Target, a phospholipase C/D domain-containing protein from Chloroflexota: MPNLPMHIHLANQVAERLERSCVFDHRGSFYLGSTAPDIRAMTKQPRELTHFAPLSVEKVGTGTETMFQRHPELNGEMSPASQAFLAGYICHLAADEIWITSVFRPNFDVSLEDTRLTDNEVEANIWDRAMQLNMDRQTLPQLPTEGHPRELLTCSDKDVAMPFFEDGLLTEWKDRVGRFMVWEFTWDRLKNALNRLYRDDENVQRSVDGFLEGIPDTLEKLYDKIPEAEVSAYQERALAATVAQVKEFLPE

Starting 65-residue minibinder: MIFSDEEIEELMKELKKVGNSEELKKELKKEVKGKDITKEEFKKIYKKLLKKVIMERLENYKGPF

The two are predicted to dock like this:
């Protein structure tokens, strides 16, 4: 699933395509919403309670449908800041489901017989995370250095209320995301990601070190199997899906 | 059929592809121990447990923080 830089990048592209007053006036709340399903990094909640869909999801939009079903008060009146936040939240859910269905499942889910890259689950996860981190590396220079971090660090949580978040939680999340977004990219992020998946497995960490020592050749071999054009196709599909779902939520 | 330990280990060659595979091996042996099952039923159990391990790892991945 995409990391925070890609989620914010996609949200920015949605904002540029759509003229919605709540998104325009509450841009920070929209960006915060696009990161908020990953608040489970702090809260340790099950994915179901933040993403509203299983990882076995088949239809893009399932998480958004389930979110409204479980929290029917979201169909009622809400502040413009909460509307912007929820629109961003919808972007995140759709982007994850596009990644799961069109990238992860065909290429990296070794439980399926037709996994193209490898039959090794550790290698598949290294490659899945490396491809996502390479997108972050390419994306971060494109993000406005003065726009997004300032929007996220200041009033992005102001007047935002969600039925599934306790008071003060979004303020803490805002502060963590804002600090994360100003950090320079390093490939140490890959070691951290695999350590979260496999918890201090020495064999996994040696495999990660081998991949990193082989950059750029190891990245080149990955893209020989999954061309960068397929990465661009992901971004186009995710953008189209997020625009469509935000229009449905905010018709004008 | 009742799968021998040797037959389980041969089919578990796929498990060398899974990090922290000892838990998966233990669960697989528990599920099939002493049971009269077909090879197709064994493969279904293996695929289900493998999918469970993969999905649990993705579930436990809570982002870059």
């Amino acid at each position: 699933m995409p990391n925070l830089p890609m989620h914010i990048h996609l949200a920015n592209q949605v904002a540029e395509r759509l003229e919605r007053s709540c998104v325009f006036d509450h841009r920070g709340s929209f960006y915060l919403g696009s990161t908020a399903p990953d608040i489970r990094a702090m809260t340790k909640q099950p994915r179901e309670l933040t993403h509203f869909a299983p990882l076995s999801v088949e239809k893009v939009g399932t998480g958004t449908e389930t979110m409204f079903q479980r929290h029917p008060e979201l169909n009622g009146e809400m502040s413009p800041a909460s509307q912007a936040f929820l629109a961003g939240y919808i972007c995140h859910l759709a982007a994850d489901e596009i990644w799961i269905t069109s990238v992860f499942r065909p290429n990296f889910d070794v439980s399926l017989e037709d996994t193209r890259l490898t039959d090794n689950e550790v290698e598949a996860n290294i490659w899945d995370r490396a491809m996502q981190l390479n997108m972050d590396r390419q994306t971060l220079p494109q993000l406005p250095t003065e726009g997004h971090p300032r929007e996220l660090l200041t009033c992005s949580d102001k007047d935002v209320a969600m039925p599934f978040f306790e008071d003060g939680l979004l303020t803490e999340w805002k502060d963590r995301v804002g600090r994360f977004m100003v950090w320079e990219f390093t490939w140490d992020r890959l070691k951290n990601a695999l350590n979260r998946l496999y918890r201090d497995d020495e064999n996994v960490q040696r495999s990660v070190d081998g991949f990193l020592e082989g950059i750029p050749d190891t990245l080149e071999k990955l893209y020989d199997k999954i061309p960068e054009a397929e990465v661009s196709a992901y971004q186009e599909r995710a953008l189209a899906a997020t625009v469509a779902q935000v229009k449905e939520f905010l018709p004008e | 059929m009742i799968f021998s330990d040797e037959e389980i280990e041969e089919l578990m060659k796929e498990l060398k592809k899974v990090g922290n595979s000892e838990e998966l091996k233990k669960e697989l042996k528990k599920e099939v121990k002493g049971k009269d099952i077909t090879k197709e039923e064994f493969k279904k159990i293996y695929k289900k447990l493998l999918k469970k391990v993969i999905m649990e790892r993705l579930e436990n991945y809570k982002g870059p923080f």

The target site is largely helical, mixing hydrophobic residues (Leu4, Phe104, Phe180, Leu197) with charged ones (Arg40, Glu121, Arg129, Arg196). The binder meets it mainly through helix 3 and the tail that follows. All structures and binding outcomes here are computed, not measured. Each round mutates the baseline, the best binder so far, and is compared with it.

## Round 1: Arg57 and Pro64

Q: Arg57 in helix 3 forms a salt bridge with target Glu121 and rests on Leu197 and Tyr198; tail residue Pro64 grazes target Leu4 and Arg196. Does mutating Arg57 to Asn and Pro64 to Phe sacrifice binding strength?

A: Yes, predicted strength drops sharply, and no reliable pose emerges. Asn cannot replace the salt bridge and Phe may loosen the tail, but their effects cannot be separated.

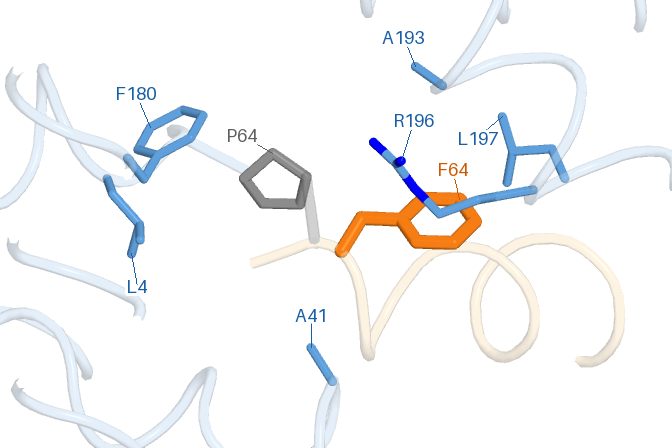
Pro64 to Phe, overlaid on the earlier pose near target Leu4 and Arg196, with the old side chain gray, the new orange and target residues blue. In every panel, a dashed line is a polar contact in that particular model; the description keeps to bonds found in a majority of the models.

## Round 2: Gly19

Q: Loop residue Gly19 brushes target Glu121, Val122 and Tyr198. Would a Gly19 to Ala variant beat the baseline?

A: Probably not; it is predicted to fall far short, with its placement uncertain. The loop may need glycine's small size or backbone freedom.

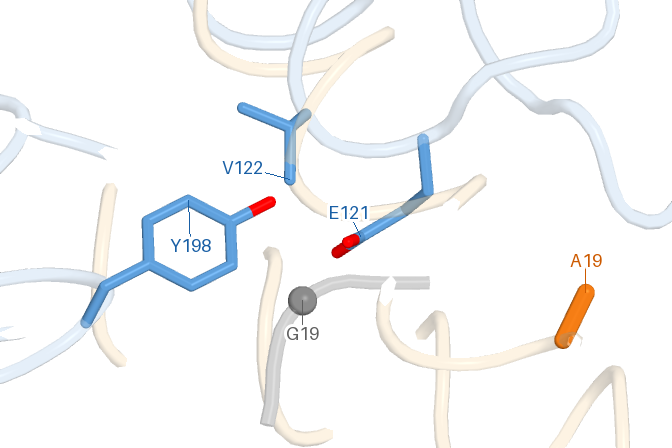
Gly19 to Ala, overlaid on the earlier pose beside target Glu121, Val122 and Tyr198.

## Round 3: Leu58

Q: Leu58 in helix 3 packs against target Leu55 and Phe104. Is Leu58 to Trp likely to gain or lose affinity?

A: It is predicted to gain, and joins the baseline. Trp keeps target Phe104 and reaches Met1, Asp128, Arg129 and Leu197, suggesting that its broad ring fills space leucine leaves empty.

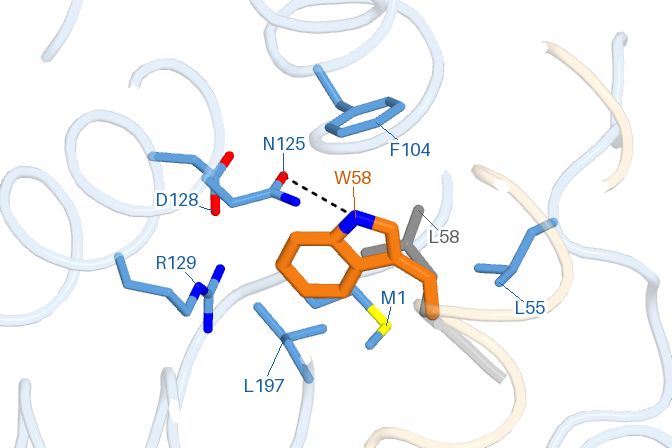
Leu58 to Trp among target Met1, Leu55, Phe104, Asp128, Arg129 and Leu197.

## Round 4: Arg57

Q: Arg57 pairs with target Glu121 and lies against Leu197 and Tyr198. Does Arg57 to Lys improve binding?

A: No, predicted binding worsens, and the pose is unresolved. Charge alone seems insufficient: arginine's longer reach and flat tip may allow pairing and packing at once.

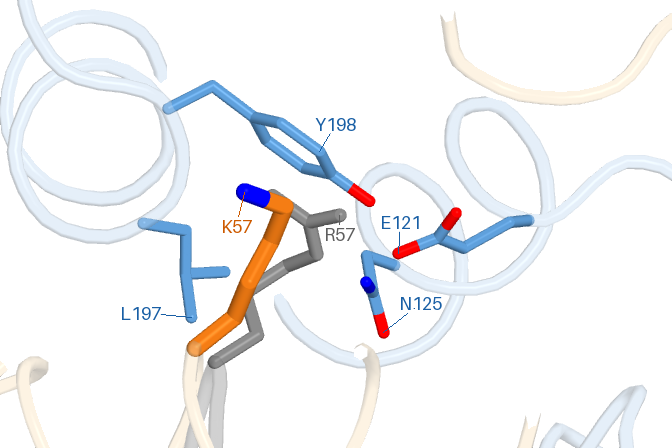
Arg57 to Lys near target Glu121, Leu197 and Tyr198.

## Round 5: Gly63 and Phe65

Q: In the tail, Gly63 and Phe65 make backbone hydrogen bonds to target Arg196, and Phe65 packs on Leu4, Trp173 and Phe180. Do Gly63 to Asp and Phe65 to Tyr make the binder stick better?

A: Yes, modelled binding improves, and both are kept. Asp63 forms a salt bridge with target Arg196, while Tyr65 retains Leu4 and Phe180. Binder Lys17 also gains a salt bridge with target Asp119. The added charge pairing plausibly helps, though neither mutation can take sole credit.

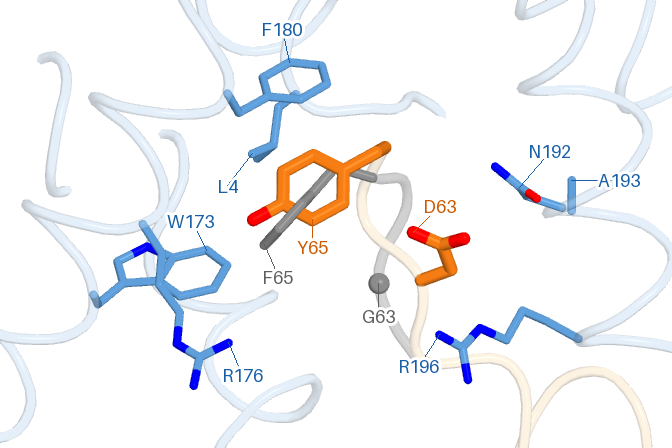
Gly63 to Asp and Phe65 to Tyr with target Leu4, Trp173, Phe180 and Arg196.

## Round 6: Leu15

Q: Leu15 in helix 1 has no steady target contact. What happens to affinity with Leu15 to Phe?

A: Predicted affinity falls steeply, with no dependable pose. Interface contacts do not explain this; the ring may disturb the binder's own packing.

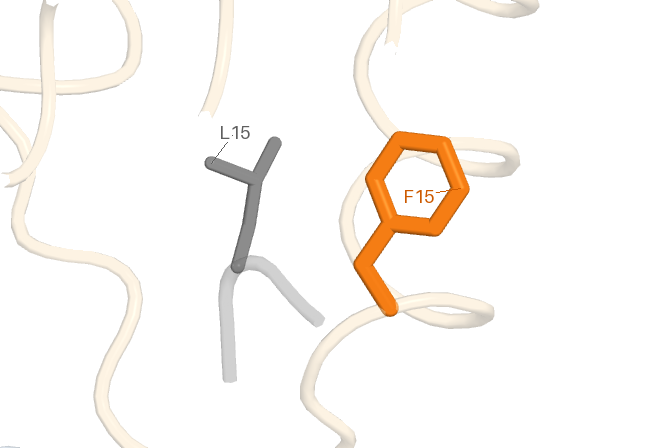
Leu15 to Phe, overlaid on the earlier pose, with no target residue nearby.

## Round 7: Leu15 and Arg57

Q: Leu15 lies off the interface, while Arg57 engages target Glu121, Leu197 and Tyr198. Does combining Leu15 to Phe with Arg57 to Lys cost binding strength?

A: Yes, the predicted cost is large, and the binder cannot be placed reliably. Each mutation hurt alone, and neither appears to rescue the other.

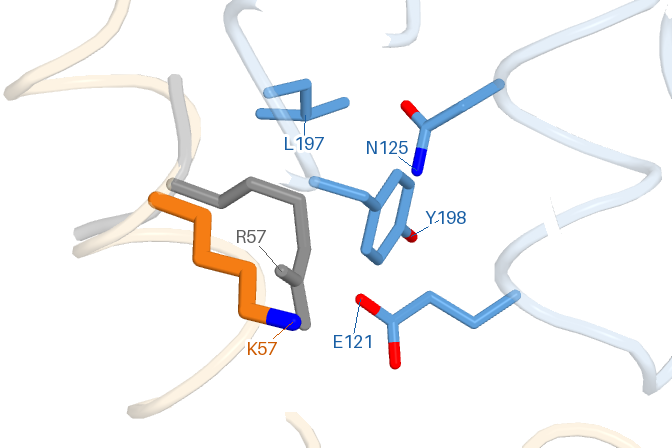
Arg57 to Lys beside target Glu121, Leu197 and Tyr198.

## Round 8: Lys29

Q: Lys29 in helix 2 makes no lasting target contact. If built, would a Lys29 to Glu variant outdo the baseline?

A: Most likely yes, by the prediction, and it becomes the baseline. Glu29 also stays clear of the target, and binder Lys47 loses a hydrogen bond to target Val110, so contacts offer no explanation. An acid might ease repulsion in this lysine-rich helix.

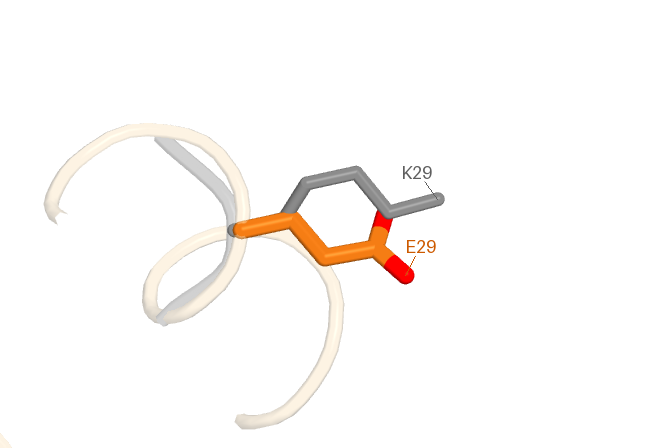
Lys29 to Glu, with no target residue nearby.

## Round 9: Tyr61

Q: Tail residue Tyr61 hydrogen-bonds to target Asn3, Arg129 and, through its backbone, Arg40, and packs on Arg129, Ala193, Arg196 and Leu197. Should Tyr61 to Ala gain or lose affinity?

A: It is expected to lose heavily, and no convincing pose remains. Removing both ring and hydroxyl probably removes an anchor.

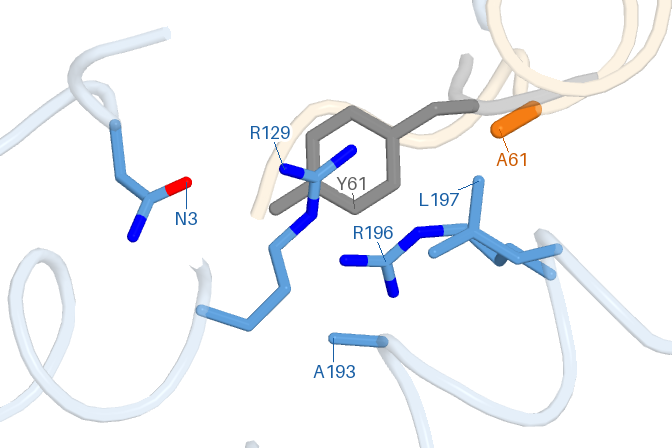
Tyr61 to Ala among target Asn3, Arg129, Ala193, Arg196 and Leu197.

## Round 10: Asp63

Q: Asp63 lies against target Arg196 in a salt bridge. Does Asp63 to Trp improve binding?

A: No, computed binding is weaker. Trp packs on target Asn192, Ala193 and Arg196, but that apparently fails to repay the lost charge pair. Binder Asn20 also loses its hydrogen bond to target Arg199.

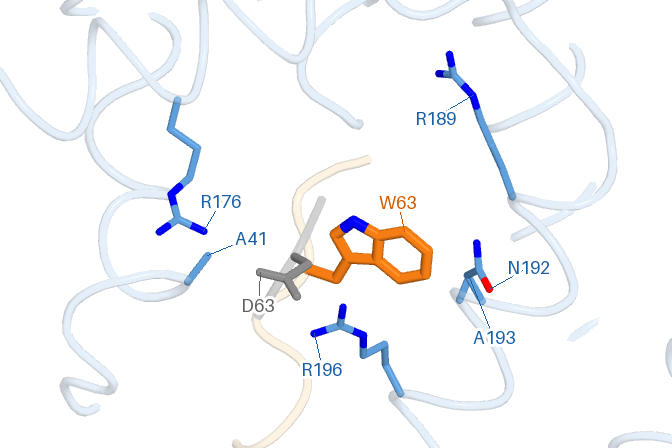
Asp63 to Trp near target Asn192, Ala193 and Arg196.

## Round 11: Asn60

Q: Asn60, at the end of helix 3, only skims target Arg196. Does Asn60 to His help the binder stick?

A: No, predicted binding is much worse. His makes no steady target contact, while binder Trp58 loses target Leu197 and binder Lys62 stops packing on target Arg40. Asn may help shape the turn into the tail.

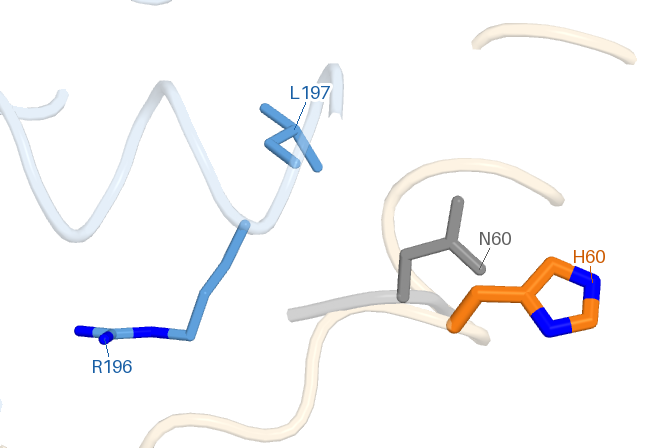
Asn60 to His beside target Arg196 and Leu197.

## Round 12: Lys17 and Pro64

Q: Lys17 in helix 1 forms a salt bridge with target Asp119, touches Asn120 and shares a backbone hydrogen bond with Glu121. Pro64 packs on target Leu4 and Asp38, its backbone bonding to Leu4. What happens to affinity with Lys17 to Leu and Pro64 to Thr?

A: Predicted affinity plunges, leaving no trustworthy pose. Losing the charge, the rigid proline ring or both could be responsible.

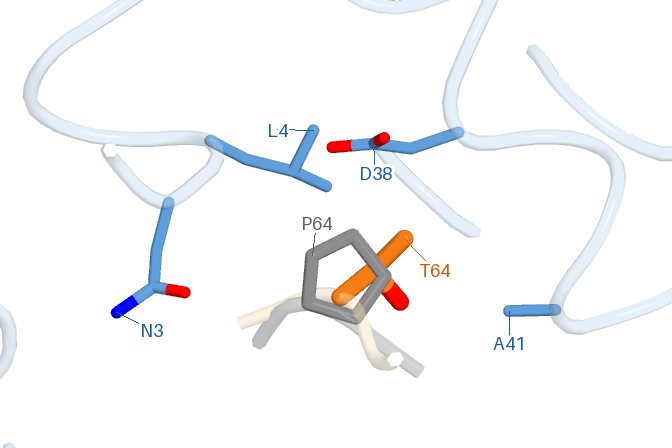
Pro64 to Thr near target Asn3, Leu4, Asp38 and Ala41.

## Round 13: Pro64

Q: Pro64 sits against target Leu4 and Asp38. Does Pro64 to Asn sacrifice binding strength?

A: Yes, a great deal in the prediction. Asn leaves those partners for target Arg196, and binder Glu59 loses its salt bridge with target Arg40. Proline probably holds the tail in shape, consistent with both earlier replacements.

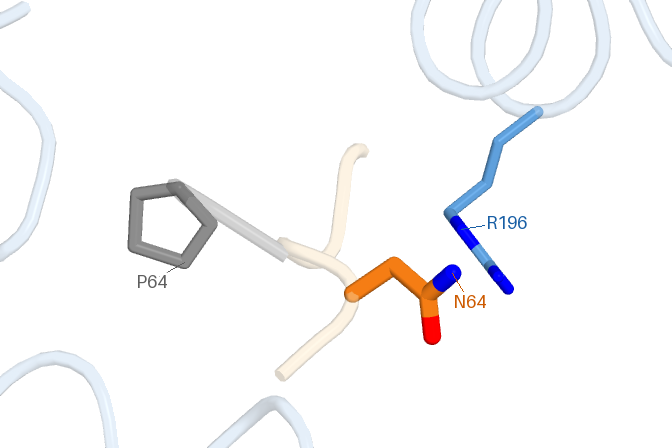
Pro64 to Asn near target Arg196, with the old binder overlaid on the new pose.

## Round 14: Asp63

Q: Asp63 pairs with target Arg196. Would an Asp63 to Asn variant beat the baseline?

A: Probably not; it is predicted to trail far behind. Asn hydrogen-bonds to target Asn3 instead, and contacts shift elsewhere. Since Asn is similar in size but neutral, charge seems to matter here, as the Trp variant also suggests.

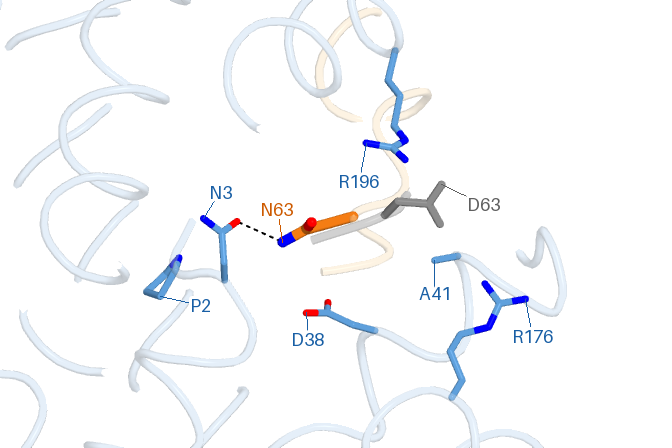
Asp63 to Asn with target Asn3, Asp38 and Arg196.

## Round 15: Lys17

Q: Lys17 contacts target Asp119, Asn120 and Glu121. Is Lys17 to Tyr likely to gain or lose affinity?

A: A large loss is predicted, with the pose in doubt. Like Leu, Tyr lacks the positive charge this acidic patch appears to prefer.

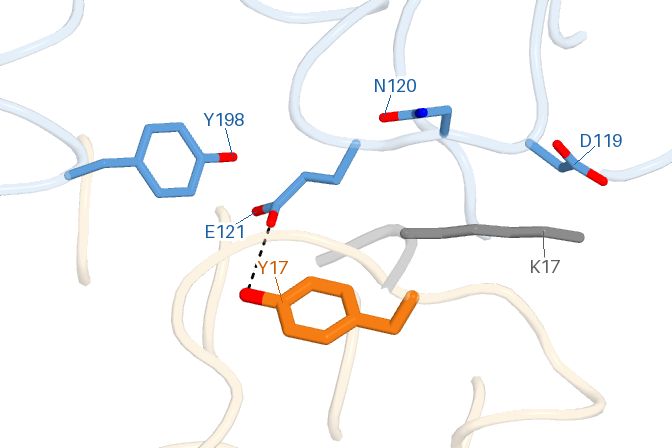
Lys17 to Tyr near target Asp119, Asn120, Glu121 and Tyr198.

## The resulting design

The best design comes from round 8 and carries Lys29 to Glu, Leu58 to Trp, Gly63 to Asp and Phe65 to Tyr. It is predicted to bind far better than the start, with a confidently modelled interface.

Final sequence: MIFSDEEIEELMKELKKVGNSEELKKELEKEVKGKDITKEEFKKIYKKLLKKVIMERWENYKDPY

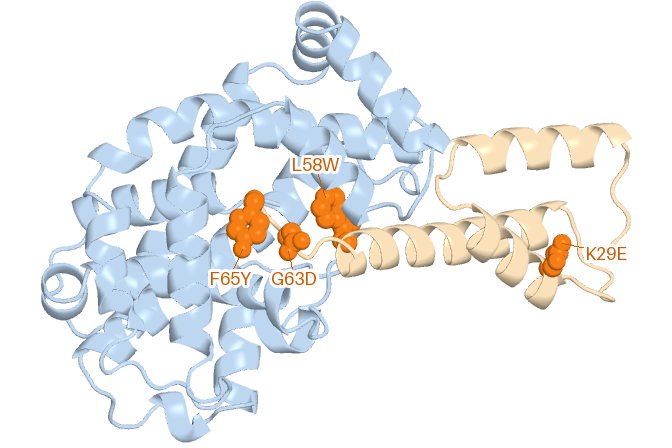
The final complex, with the target pale blue, the binder pale orange and side chains that differ from the start as orange spheres.

## What this target wants

The predictions favor aromatic anchors: binder Trp58 against target Phe104 and Leu197, and binder Tyr61 against target Arg129 and Arg196. Binder position 65 rests a ring on target Leu4 and Phe180, though Tyr's own benefit is untested.

They also favor matched charges: binder Lys17 with target Asp119, binder Arg57 with target Glu121, and binder Asp63 with target Arg196. Avoid neutralizing these positions or swapping Arg57 for Lys.

Within the binder, the predictions favor keeping Leu15, Gly19, Asn60 and Pro64, probably for shape, and placing Glu at 29. Avoid assuming that a residue is free to change because it makes little contact with the target.